Fitting a helical minibinder to an Aspergillus MADS-box protein

Loops that mix charged and aromatic side chains pose an awkward chemical problem. Their arginines attract carboxylates, but water competes for these salt bridges, while nearby rings need nonpolar cover of the right shape. Such a site lies on our target, a MADS-box domain-containing protein from Aspergillus, and the binder is a helical protein of 69 residues. All structures and binding changes here are computed, with none measured in the lab.

Target: MTTNQEKRQRKNERSRFKRRSDRLLEYGDEFGKLFDSKVYLLVQSQEGDLTIYNNRSENEWPPSQSEFPGPSEHRNPQNIGQGGRRPRSKFEKKKVQLLSYANEFAHQFSAKIYFAIQCRTGYTIIYNSSSSRRWPPSKKQVKSLVPFAKRRSPQDFDGSPDLPSGNQPTQLVGL

Starting binder: SEEEERETIREAREYFKSGELSDVNEGFEIIIDTKNPKVKREIKRYLRKYVGKYPDLKEFKDYFMKRYG

This is the structural model for those sequences.
């Protein structure tokens, strides 16, 4: 009885983590689509499982060596409440939504979150939930983790049309 | 229409007057999306007039103008 209750609780926690992680990625993907932005987002679970979202090729985004070419905003748990001003624009509202959600997610699940978003204007938004020197991993480190990481892209969030597959070339019925 | 163009210019002007980084970014987005070159030139004039007052935005303005100026 206690063991069955513990199994159910762990399953519920994993399901909640998956839903909330997927929603975080959806917010990042939405931001990229709405504002034609380059979006790179890392989620590491408390257990060390890594999820990577990128809506560009690795050659295009993010930059190697963590230097960004334009003006940037750096946000973290210590400064995320600063600013005090109610968002006025669609861009600011969505930025606040994404930042707030990422920060709450990192806290709730003891997860590490990193994202780097470059707007087409060159404005870059960076969020990092952890002060650990090992976080975020470099691009080289991420490449070594690829066999063990879950990779996501805009195609995972597209509302693809429910079209019949054209891969039935031998269908002889219905003449 | 001329009315839509006037409203676009007013919107960009207000964003630049704000001096907030993300508002100024919104003004830059309007410049990128504006097709009419007369309207685009007018908005760029307001960019130079208002954003130049904010020393902490100089690098951002210079970066943007290098790419889209």

At the start, binder helix 2 supplies the acids: D23 pairs with target R85, and E29 and D33 with target R120. Its N25 hydrogen-bonds to target T121, while helix 4 lays aromatic rings against target P71 and residues 121 to 123. Each step alters the working design, meaning the best one so far, and every changed residue belongs to the binder.

Step 1. E20->W/D33->Q alters a loop residue with no steady target contact and neutralizes a helix 2 partner of target R120. The predicted effect is negative. The variant has no reliable placement on the target, so its contacts cannot be read. Losing the salt bridge is a plausible cause, but the bulky tryptophan could also contribute.

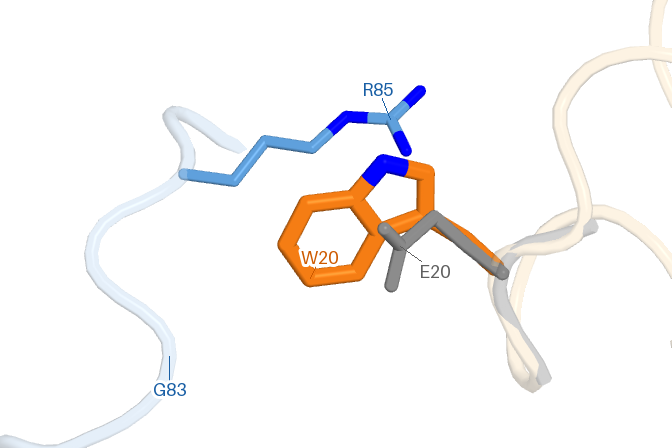
E20->W near target G83 and R85, overlaid on the earlier design's pose, with the old side chain gray, the new one orange and target residues blue. Throughout, dashed lines are the polar contacts of just the one model drawn; the text follows the consensus of the predictions, so the two can differ.

Step 2. R67->N shortens a helix 4 side chain that only grazes target R120. The calculation disfavors it and finds no convincing complex. So faint a contact does little to explain this, though asparagine's poor fit to helices may matter.

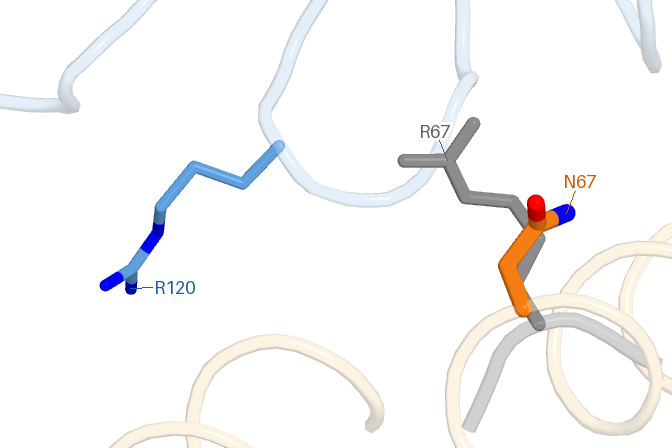
R67->N beside target R120.

Step 3. L21->F puts a ring in helix 2 where leucine rests against target Y123. Its predicted effect is negative, and the binding geometry becomes uncertain. Both side chains are hydrophobic, so shape is the likely issue: a broad, rigid ring may not fit where branched leucine does.

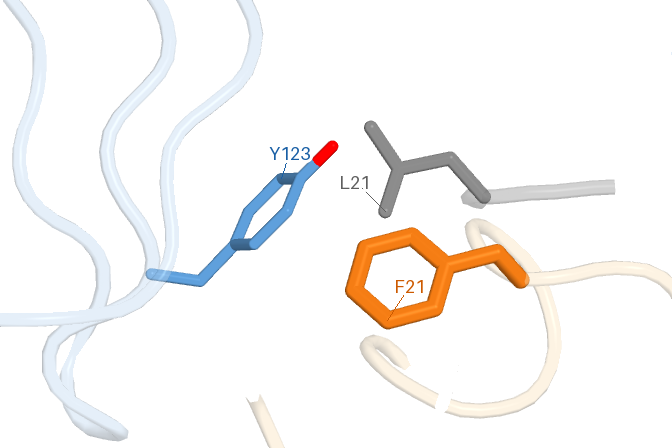
L21->F beside target Y123.

Step 4. S22->Y/Y68->A enlarges a helix 2 serine that brushes target K95 and removes a helix 4 tyrosine that hydrogen-bonds to the backbone of target R120. This pair is disfavored, with no dependable docking predicted. Added bulk, the lost hydrogen bond, or both could be responsible.

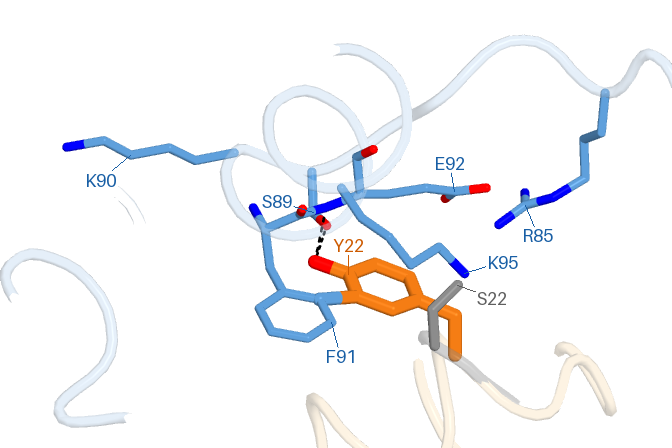
S22->Y with target R85, S89, K90, F91, E92 and K95.

Step 5. E26->D/E29->S shortens two helix 2 glutamates. E26 lies against target F91, while E29 packs against target R120 and T121 and forms a salt bridge with the arginine. The predicted effect is neutral, so neither change is kept. D26 hydrogen-bonds to target S89 but sits near the like charge of target E92, and S29 hardly reaches its neighbors. The new bond may offset the losses.

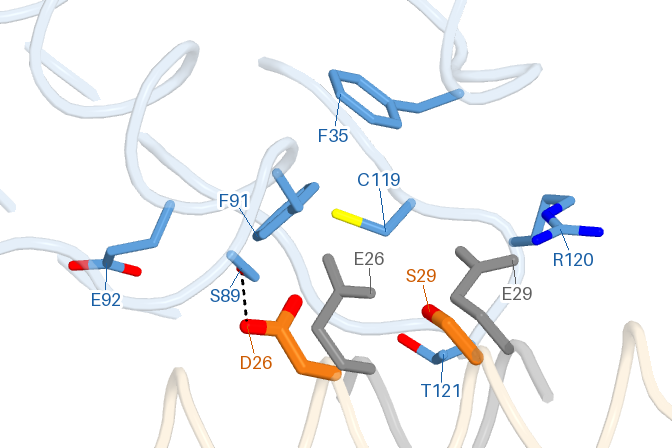
E26->D/E29->S among target F35, S89, F91, E92, R120 and T121.

Step 6. S22->T/Y63->M adds a methyl group to the serine near target K95 and replaces a helix 4 ring that covers target T121 and G122. The calculation disfavors the combination and cannot place it with confidence. Flexible methionine may cover this surface less well, or branched threonine may strain helix 2.

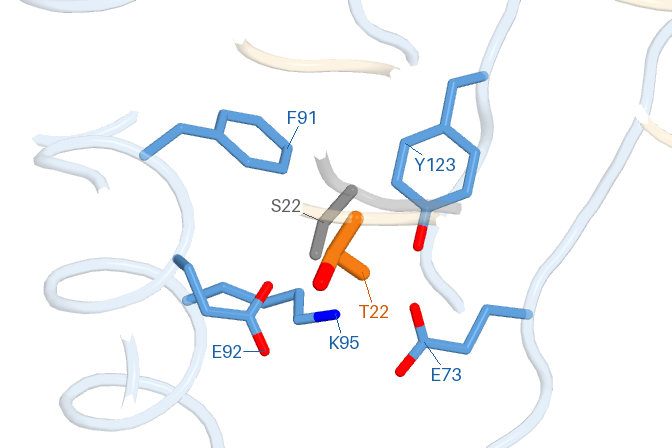
S22->T overlaid on the earlier design's pose, with target E73, F91, E92, K95 and Y123.

Step 7. N25->K/E29->L replaces the asparagine that bonds to target T121 and leans on Y123, together with the glutamate paired with target R120. The predicted effect is negative, and no trustworthy arrangement emerges. Since step 5 tolerates losing the charge at 29, suspicion falls on the lost amide, the added positive charge or the shape of leucine. This step cannot separate them.

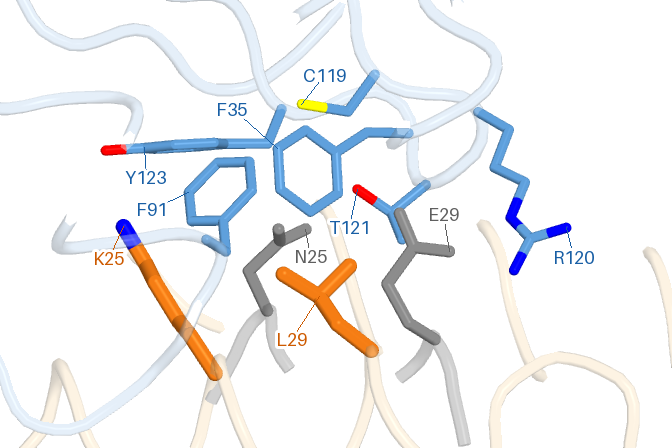
N25->K/E29->L overlaid on the earlier design's pose, with target F91, R120, T121 and Y123.

Step 8. E26->W/E29->A makes both glutamates nonpolar, one beside target F91 and the other against target R120 and T121. The variant is disfavored, and its position on the target is unresolved. A small residue at 29 is acceptable in step 5, so crowding by tryptophan is a reasonable but untested explanation.

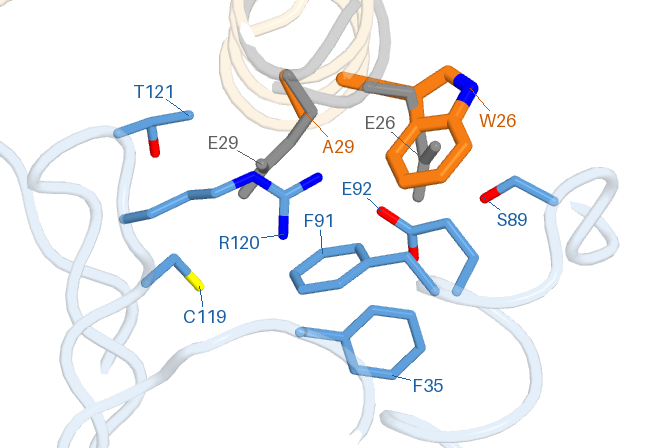
E26->W/E29->A among target F35, S89, F91, E92, R120 and T121.

Step 9. E29->Q/F64->P removes the charge facing target R120 and puts proline in helix 4, where phenylalanine contacts target T121. The calculation is essentially indifferent, and the starting binder remains the working design. Q29 hydrogen-bonds to R120, both new residues touch T121, and binder D23 now lies near the like charge of target E92. An amide of the same length can apparently stand in for glutamate here. Proline usually disrupts helices, so its tolerance deserves caution.

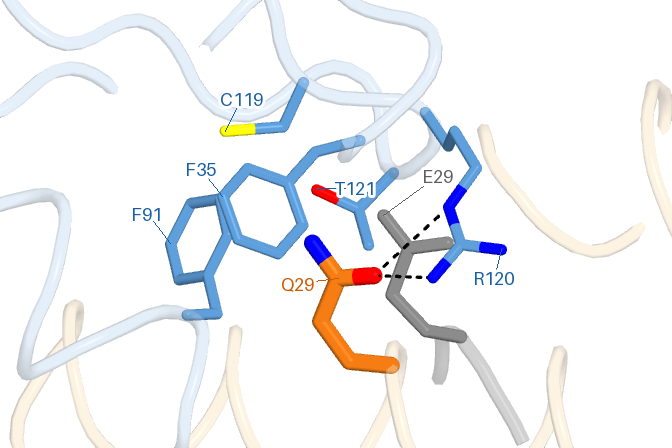
E29->Q with target F35, F91, C119, R120 and T121.

Step 10. F16->L trims a helix 1 residue that has no steady contact with the target. The predicted effect is positive, and this becomes the working design. L16 makes no steady contact either, but its neighbor Y15 now hydrogen-bonds to the backbone of target R88 and S89 and packs against target E92. The benefit is probably indirect, through the way helix 1 settles.

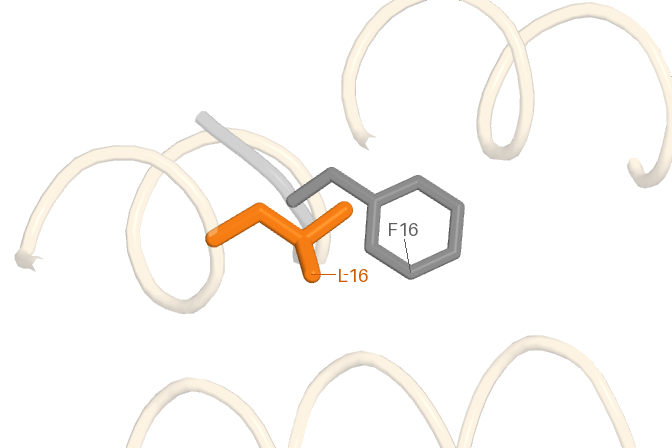
F16->L, with no target residue close enough to be drawn.

Step 11. Y15->L/R41->E removes that tyrosine, which also packs on target S89 and hydrogen-bonds to E92, and reverses a helix 3 charge with no steady target contact. The calculation strongly favors the pair, and both changes join L16 in the working design. L15 packs against target R88, binder E11 gains a salt bridge to it, and binder E26 leaves target F91 and bonds to the backbone of R88 and S89. Binder D23 is no longer close to target E92. Leucine may make room for this arrangement, while E41, still without steady contact, may help through long-range attraction to the site's arginines. Neither can be credited alone.

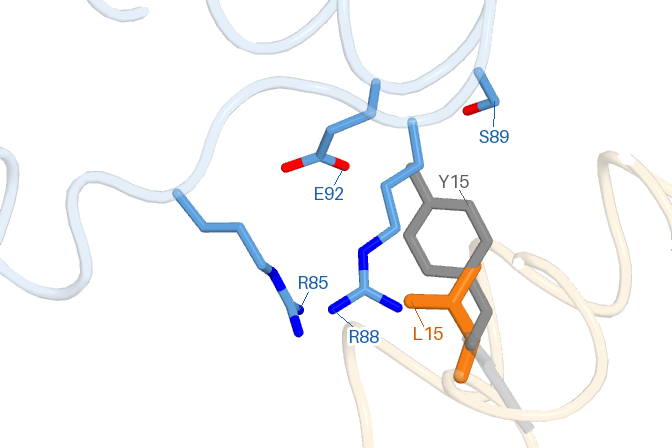
Y15->L with target R85, R88, S89 and E92.

Step 12. F60->Y adds a hydroxyl to the helix 4 ring that sits against target P71, T121 and Y123. Here the predicted effect is negative. Y60 keeps all three contacts and adds a hydrogen bond to T121, so the contacts alone do not explain the result. Stripping water from the hydroxyl may cost more than the bond repays.

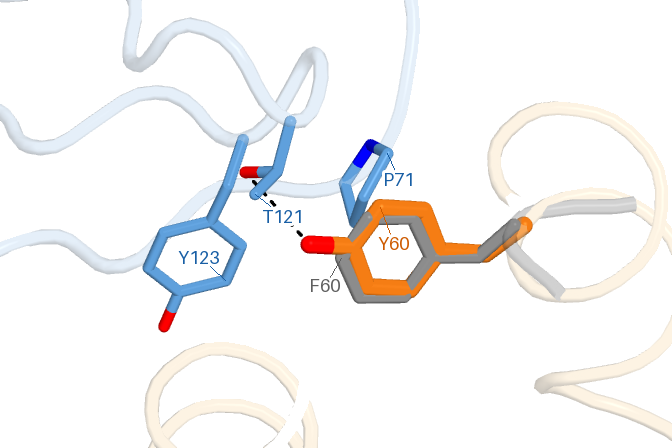
F60->Y with target P71, T121 and Y123.

Step 13. E29->D removes one methylene from a glutamate that now packs against target F91, R120 and T121 while pairing with R120. It is strongly disfavored by the calculation. D29 retains the salt bridge but loses the packing, and the hold on the target's loop weakens: binder L15 leaves R88, and binder E26 loses its backbone bonds to R88 and S89. A shorter acid may shift the binder as it reaches for R120. Serine, tolerated in step 5 in an earlier design, would exert no such pull.

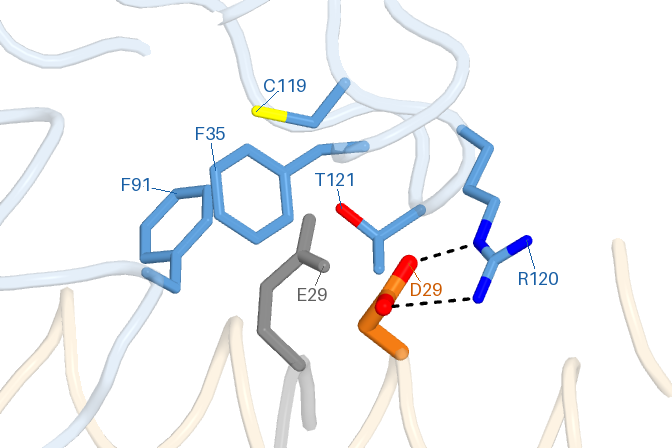
E29->D with target F35, F91, C119, R120 and T121.

Step 14. S22->E/E29->D shortens the same glutamate and adds an acid where serine skims target E73, K95 and Y123. The predicted effect is strongly negative. E22 forms salt bridges with target R85 and K95 but presses against the like-charged E92, and D29 again keeps only its salt bridge. Binder I32 and Y63 gain packing on target T121 and P69, respectively, while binder E11 and L15 lose target R88. Step 13 suggests that D29 suffices for the decline, and the new ion pairs do not rescue it.

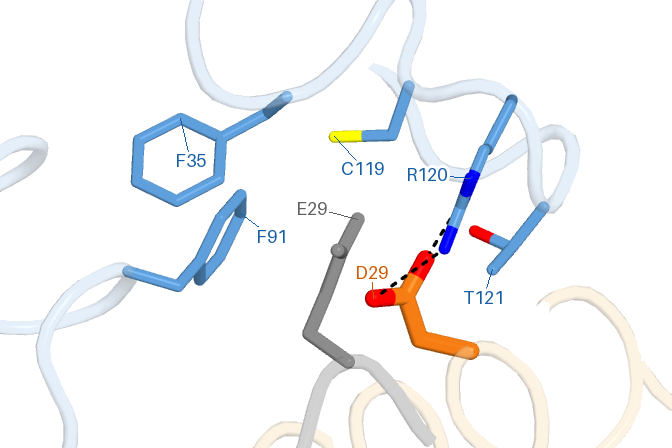
E29->D, made alongside S22->E, with target F35, F91, C119, R120 and T121.

Step 15. S22->Y, this time alone, replaces the serine lightly touching target E73, K95 and Y123. The calculation disfavors it. Tyrosine makes the same marginal contacts, so its bulk brings no evident gain, and the reason for the decline is unclear.

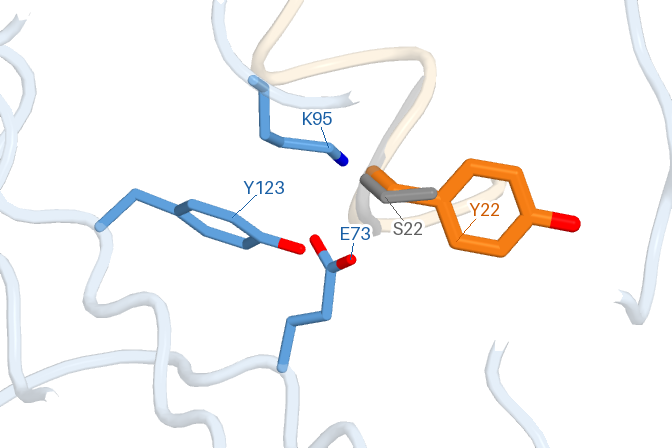
S22->Y with target E73, K95 and Y123.

The best design overall comes from step 11 and carries Y15->L/F16->L/R41->E. Its modelled interface is confident, and its predicted binding is far better than that of the starting binder.

Final binder: SEEEERETIREARELLKSGELSDVNEGFEIIIDTKNPKVKEEIKRYLRKYVGKYPDLKEFKDYFMKRYG

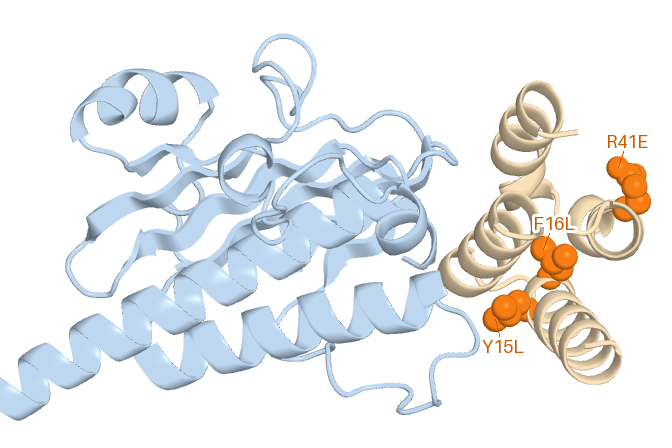
The final complex, with the target pale blue, the binder pale orange and side chains that differ from the start as orange spheres.

For this target, the predictions favor acids facing its arginines, backed by close packing. Binder E11 pairs with target R88, D23 with R85, and E29 and D33 with R120. Binder L15 also packs on R88, aided perhaps by leucine at 16 and glutamate at 41, while E26 holds the loop backbone at target R88 and S89. Position 29 is best served in this design by glutamate, which reaches R120 while covering F91 and T121. Around target P71, T121 and Y123, the favored binder offers leucine at 21, an amide at 25, phenylalanine at 60 and further packing from Y63 and F64, with R67 bonding to the backbone of target R120. The calculations argue most strongly against aspartate at 29, and also against phenylalanine at 21, tyrosine at 22 or 60, and asparagine at 67. They favor an extra hydrogen bond or salt bridge only when the surrounding fit also suits it.